The surface that the binder covered on its target, a NUDIX domain-containing protein from Planctomycetota, lay mostly on helices near the C-terminus. It combined nonpolar phenylalanine, valine and leucine side chains with a border of arginines, glutamates and glutamines.

Target sequence: MWTLDHRVRVFVFQFVGPDPRYLLIRQKPRAEWPLGPVIGTVAINEHLDDTVYREVAAETGLRRAERVVDLSEPSKELFGELGLVEWPFAFHVAAGTDKPAEVKPGPMVGEWAWMNFEEAFQRVESRRDREALVRLQLRLAA

Starting minibinder, 79 residues: MGFDVKEFIELVIIIAEKLKSIFGPNNEKVSKQLDALIKIAKWIIDDSDDDDDEDTKDYLGIIPEVAMDILKEIIKKNQ

Folding the sequences together gives this model.
């Protein structure tokens, strides 16, 4: 019998003038862990976009998006009878440029920061997250 | 294979510039996307000159993969 878990990986971003800035977070248990996107488990019978909104709100306090973008490159990992599928998304924080969106980190968030592309690309751990950031940056340029 | 990654990215930049000249005048979104790809590719090569270790080579491989997806999309939309 196969057990398959589904997660979202959400790259939260906003524009500062013409430039996108990406929000990266790290959980408290390990100060040495890299910064990364918002990660959340998809609940039973939950639509992926609902998971995105729920997890971004829980981890960052950000509740409104101009747009949630499906980045279309799911990853799959199998560990014997266990599997993991991760669905990458981008969460464009709803505009409030004269009132910047305030991050209210969730109780398990140890560190968070807004970064430009170059900083975010260097700070994420995995090739897959780096690839997702490149694809997102290129999409935002169009 | 991994030893030629920087040269391969330089080839990708040349190809992207050529595709911009071919498709860019008729498609501003394609032109901007290719400009962004060129900018990122040049930045990654420049950043990697300081360090030629295994992690740097892993970064560099992302550019060819993303470039292939962009080229496929451009071909599909302009057929």

All structures and changes in binding described here were computed from modelled interfaces, not measured.

At the start, helix 2 of the binder laid Leu37, Ile40, Trp43 and Ile44 across a patch that included target Phe117, Phe121 and Leu138. Helix 3 added Tyr59, Ile62 and Val66, along with acidic side chains facing target Arg127 and Arg135. Each candidate was made from, and compared with, the best design so far.

## Candidate 1: A36G/E65R/D69S

A36G/E65R/D69S was predicted to destabilize the complex, and no reliable binding arrangement emerged. Binder Glu65 and Asp69 had formed salt bridges with target Arg127 and Arg135, while Ala36 had grazed target Leu138 and Ala141. Charge reversal, charge loss or a helix-loosening glycine could each have been responsible.

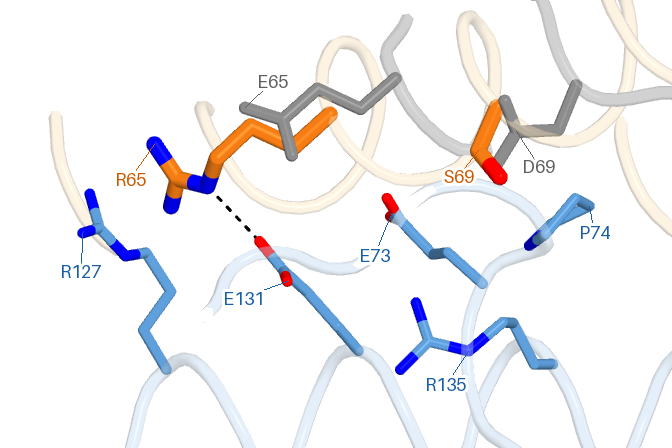
E65R and D69S are shown with old side chains in gray, new ones in orange, and target Glu73, Pro74, Arg127, Glu131 and Arg135 in blue. In every panel, a dashed line is a polar contact in that particular model; the text follows the consensus of the predictions, so the two can differ.

## Candidate 2: K29Y

K29Y ranked far lower. Binder Lys29 had only brushed target Ala142, yet the tyrosine variant could not be placed on the target with confidence. So light a contact did not explain so large a loss.

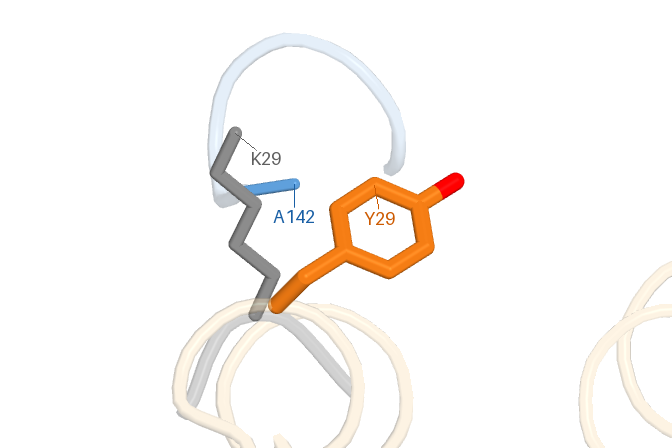
K29Y is overlaid on the earlier design's pose beside target Ala142.

## Candidate 3: V66I

V66I left predicted affinity about the same and was not kept. Like valine, the slightly larger isoleucine rested against target Val134 and Arg135. Binder Gly61 lost its backbone hydrogen bond to target Arg127, and Ile62 its contact with target Phe121, at no evident net cost.

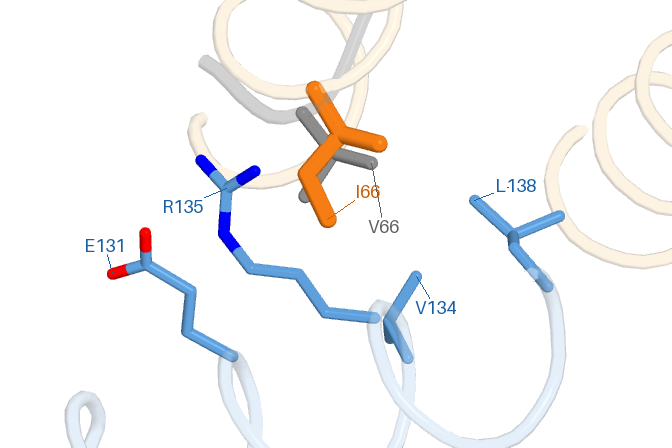
V66I is shown with target Glu131, Val134, Arg135 and Leu138.

## Candidate 4: V66E

With V66E, the modelled interaction became much weaker, and the binder's position was uncertain. Although target Arg135 offered a possible charge partner, valine had also covered target Val134. Burying a carboxylate against that nonpolar side chain probably cost more than a salt bridge could repay.

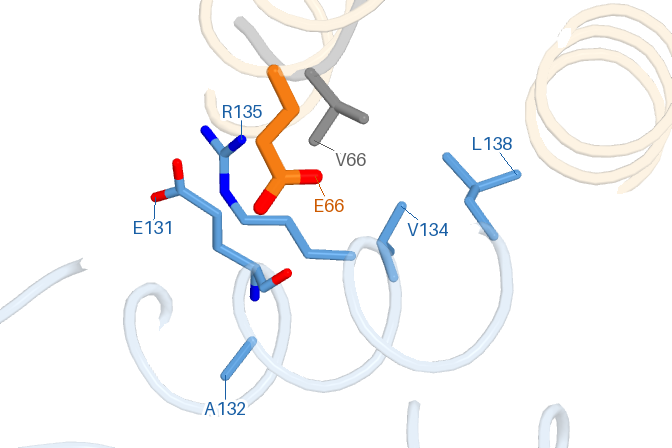
V66E is superimposed on the earlier pose near target Glu131, Val134, Arg135 and Leu138.

## Candidate 5: L37E

L37E was expected to hurt binding severely. Binder Leu37 had made a hydrophobic contact with target Leu138, and the variant had no dependable fit. Glutamate, which favors water, was presumably a poor partner for the target's leucine.

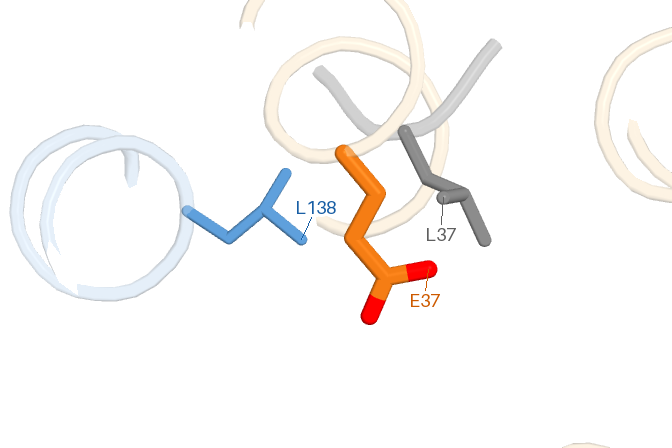
L37E is laid onto the earlier pose next to target Leu138.

## Candidate 6: I40G

Predicted affinity decreased sharply with I40G. Binder Ile40 had nestled against target Phe117, Gln137 and Leu138, and without it no convincing complex was found. Glycine likely left a cavity and also made helix 2 more flexible.

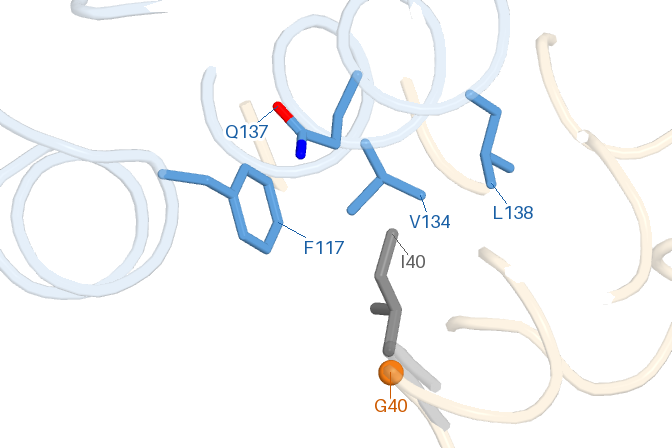
I40G is placed on the earlier pose among target Phe117, Val134, Gln137 and Leu138.

## Candidate 7: D69E

D69E was predicted to destabilize the complex greatly, leaving its geometry unresolved. Binder Asp69 had paired with target Arg135 while lying near target Glu73. An extra methylene may have spoiled the pairing or increased repulsion from that glutamate; conserving the charge was not enough.

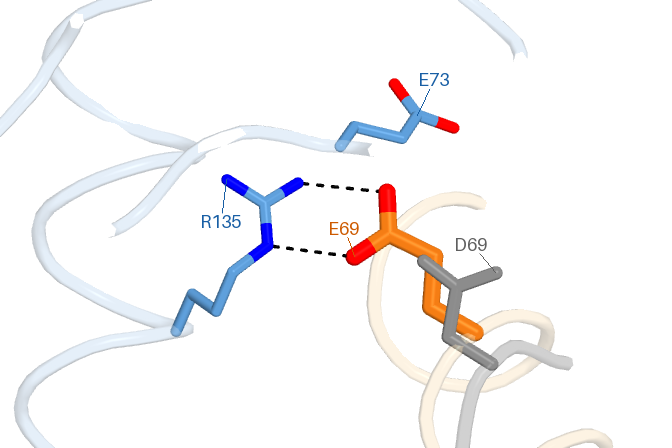
D69E appears with target Glu73 and Arg135.

## Candidate 8: I62E

I62E ranked far lower and gave no trustworthy pose. Binder Ile62 had lain against target Phe121, Arg127, Arg130 and Glu131. Charged residues also have hydrocarbon stems, and these, with the phenylalanine ring, probably formed a site better suited to a nonpolar side chain.

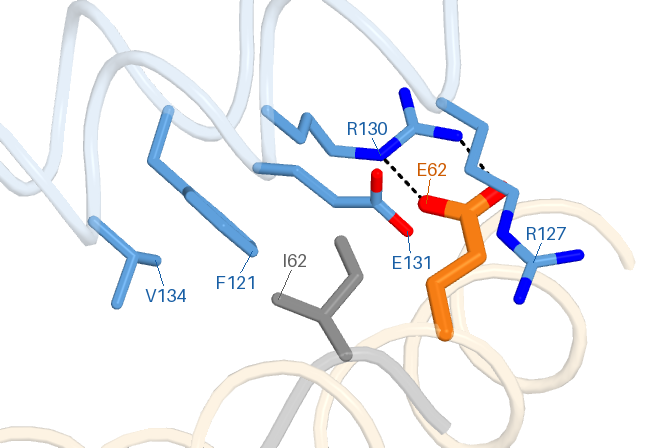
I62E is shown amid target Phe121, Arg127, Arg130, Glu131 and Val134.

## Candidate 9: E65D

E65D was predicted to stabilize the complex and replaced the starting sequence as the best design so far. Aspartate kept the salt bridge to target Arg127 without the close approach to target Glu131, although binder Tyr59 lost contact with target Arg130. Reduced repulsion was a plausible but tentative explanation, since Asp65 lay near Glu131 again in later models.

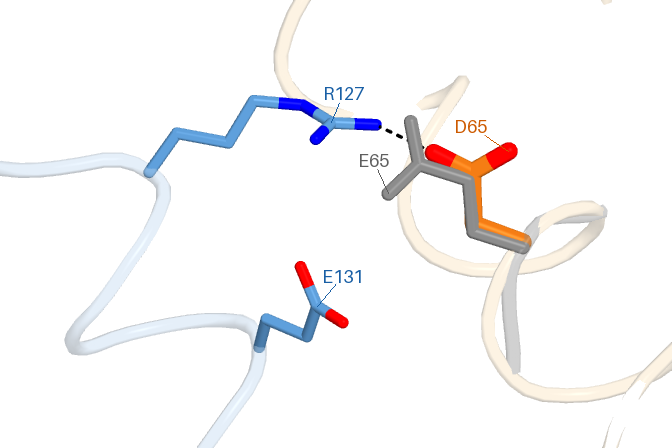
E65D is shown beside target Arg127 and Glu131.

## Candidate 10: D47L

Predicted affinity increased with D47L, which was carried forward alongside E65D. Binder Asp47 had hydrogen-bonded to target Gln122; leucine leaned against that residue instead, and binder Tyr59 regained contact with target Arg130. An exposed hydrogen bond competes with water, so nonpolar packing may have been worth more here.

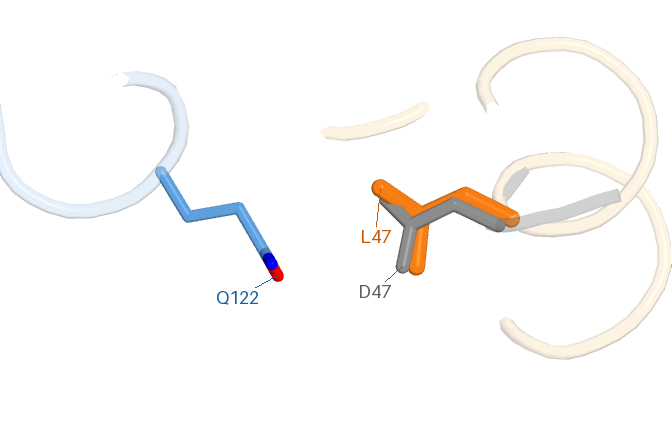
D47L appears next to target Gln122.

## Candidate 11: I44R

I44R made the modelled interaction much weaker. Isoleucine had touched target Phe121, whereas arginine found no lasting partner. Binder Ile63 now reached that ring, but Leu47, Gly61 and Ile62 lost their respective contacts with target Gln122, Arg127 and Val134. The long, charged side chain seemed to unsettle the fit of both helices.

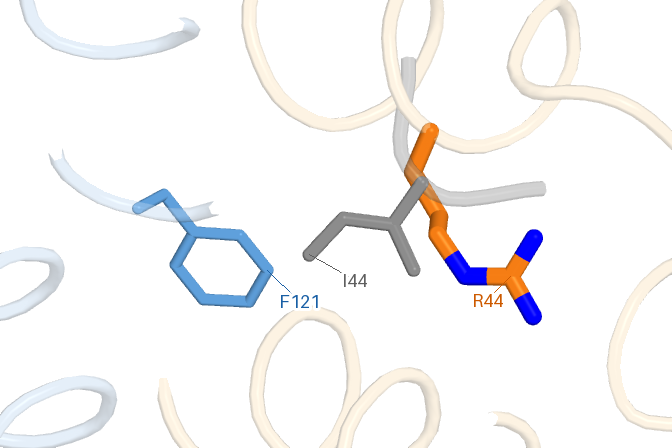
I44R is shown with target Phe121.

## Candidate 12: K32N/Q33I/A36M

K32N/Q33I/A36M ranked higher, and all three substitutions joined the best design so far. Where alanine had scarcely reached the target, Met36 lay against its Gln137, Leu138 and Ala141. Binder Ile33 kept glutamine's contact with target Ala142 but not with Leu138, and Asn32 remained peripheral. Methionine's added packing was the likeliest benefit, although it was never tested alone.

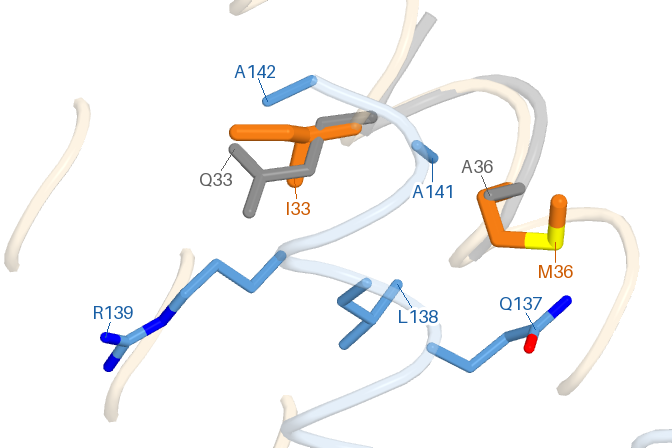
A36M and Q33I are shown with target Gln137, Leu138, Arg139, Ala141 and Ala142.

## Candidate 13: I33K/M36K/D65I

I33K/M36K/D65I was expected to hurt binding greatly. Binder Lys33 only skimmed the surface, Lys36 retained just target Ala141, and Ile65 could not form the salt bridge to target Arg127. Binder Leu37, Ile40 and Val66 also lost contacts. Adding charge at nonpolar sites and removing it at a charged one may both have contributed.

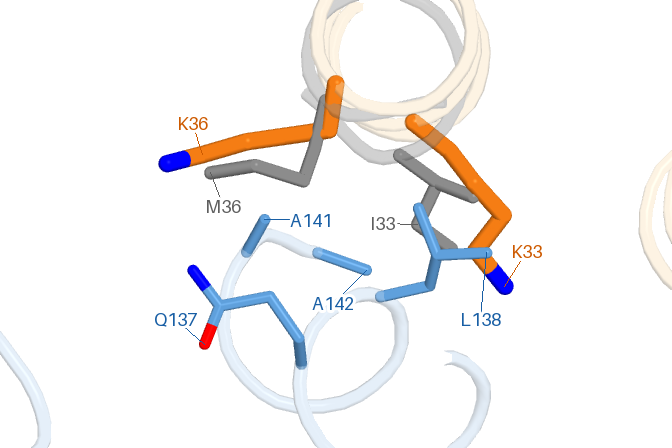
M36K and I33K appear with target Gln137, Leu138, Ala141 and Ala142.

## Candidate 14: W43S/L47H/V66W

Predicted affinity fell steeply with W43S/L47H/V66W, and the binder could not be positioned reliably. Its Trp43 had spanned target Phe117, Glu118, Phe121 and Gln122, an area too broad for serine. Histidine may also have disturbed the packing on target Gln122, and the new tryptophan may have crowded target Val134, but these effects could not be separated.

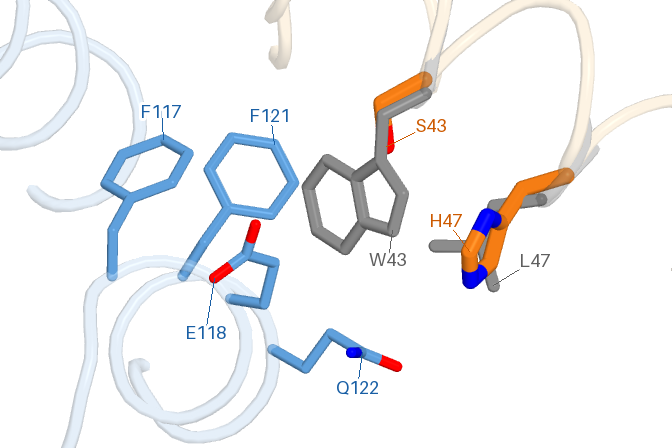
W43S and L47H are overlaid on the earlier pose with target Phe117, Glu118, Phe121 and Gln122.

## Candidate 15: I62V

I62V ranked about level and was not adopted. Valine kept contact with target Arg130 and Glu131 and gained Phe121 while giving up Arg127 and Val134; binder Ile40 also lost touch with target Leu138. Set beside I62E, this suggested that nonpolar character mattered more here than exact size.

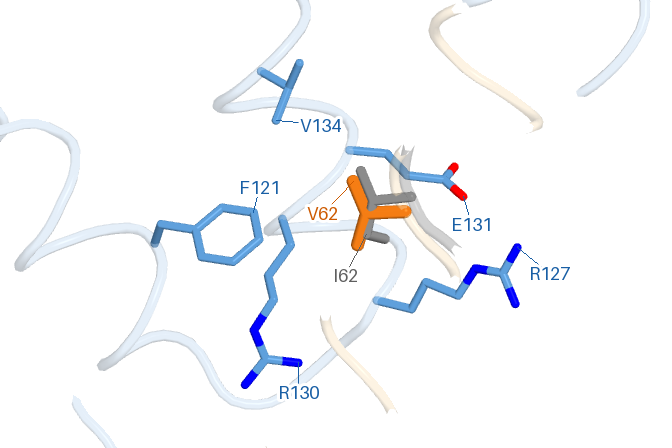
I62V is shown among target Phe121, Arg127, Arg130, Glu131 and Val134.

## Candidate 16: K18Y/N32G/I63V

The modelled interaction weakened with K18Y/N32G/I63V. Binder positions 18 and 63 had no persistent target contact before or after, and position 32 lost only a faint touch on target Ala142. The contacts offered little explanation, though the binder's own fold might have suffered.

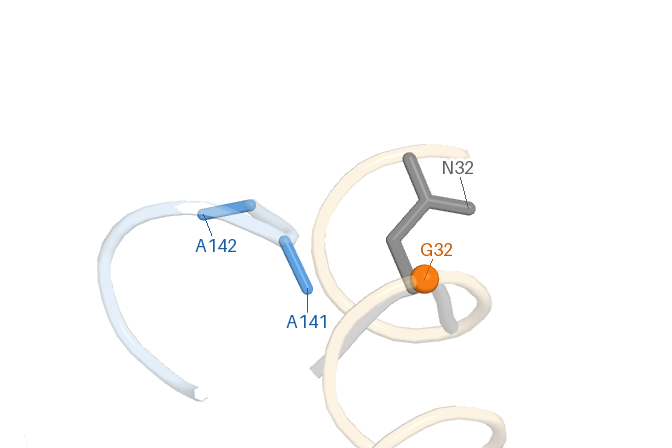
N32G appears near target Ala141 and Ala142.

## Candidate 17: L37I/I44V/V66L

L37I/I44V/V66L was predicted to destabilize the complex strongly. Binder Ile37 still met target Leu138, but Val44 no longer reached target Phe121, and Leu66 kept target Val134 while losing Glu131 and Arg135. Binder Ile40 also parted from target Gln137. Every replacement was hydrophobic, so shape probably mattered, though no single substitution could be blamed.

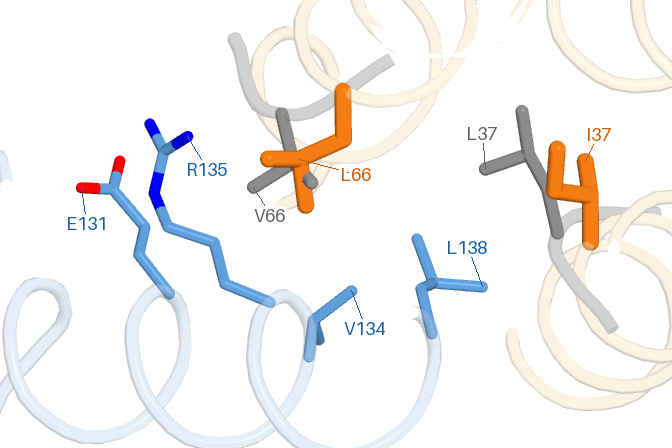
V66L and L37I are shown with target Glu131, Val134, Arg135 and Leu138.

## Candidate 18: D58E

D58E was expected neither to help nor to hurt appreciably, and aspartate stayed. Binder Asp58 had formed a salt bridge with target Arg127 in the starting model, but by this stage it made only glancing contact, as did glutamate. That loose association may explain why length mattered little.

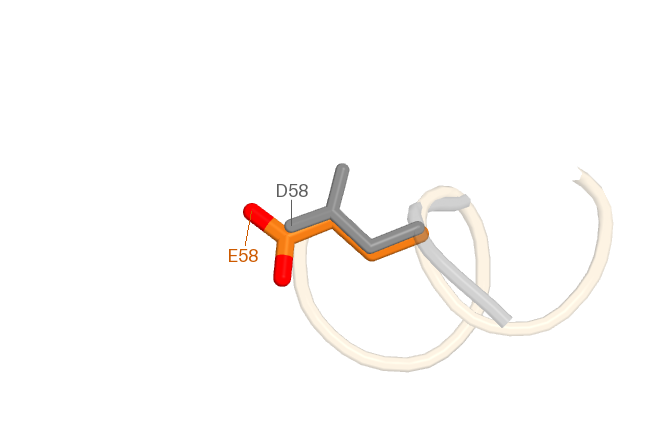
D58E is shown with no target residue close enough to be drawn.

## Candidate 19: G61S

With G61S, predicted affinity was essentially unchanged, and glycine was retained. Serine preserved the backbone hydrogen bond to target Arg127 and added another through its side chain. The new bond perhaps only repaid the cost of displacing water.

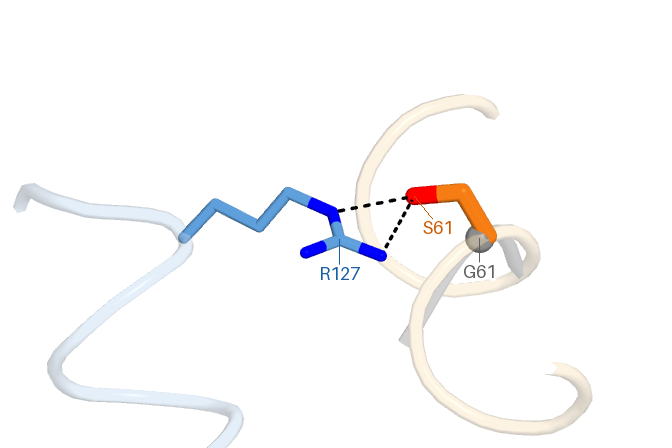
G61S appears beside target Arg127.

## The final design

The best design overall was candidate 12, which carried K32N/Q33I/A36M/D47L/E65D relative to the start. It ranked far higher than the starting design, and its interface was predicted with confidence.

Final sequence: MGFDVKEFIELVIIIAEKLKSIFGPNNEKVSNILDMLIKIAKWIIDLSDDDDDEDTKDYLGIIPDVAMDILKEIIKKNQ

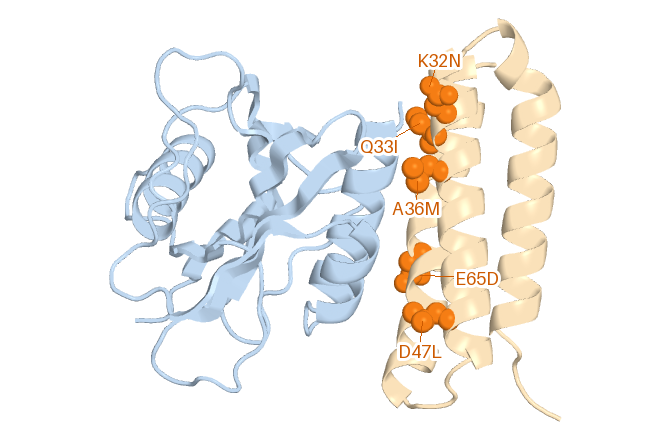
The whole final complex is shown with the target in pale blue, the binder in pale orange, and side chains that differ from the start as orange spheres.

On binder helix 2, the predictions favored a continuous nonpolar face: Leu37 and Ile40 against target Leu138, Trp43 across target Phe117 and Phe121, and Ile44 against the latter ring. Higher-ranking designs extended that face at both ends, with Leu47 on target Gln122 and with Met36 and Ile33, introduced together with Asn32, near the target's C-terminus.

On helix 3, they favored compact, branched side chains, isoleucine or valine, at positions 62 and 66, and short acidic ones at 65 and 69, where aspartate ranked above glutamate opposite target Arg127 and Arg135. Binder positions 58 and 61 tolerated the modest substitutions tried.

The predictions argued against charge at binder positions 37, 44, 62 and 66, glycine at 40 and tyrosine at 29. They also cautioned against treating hydrophobic side chains as interchangeable, since this surface appeared to need a match in shape as well as in chemistry.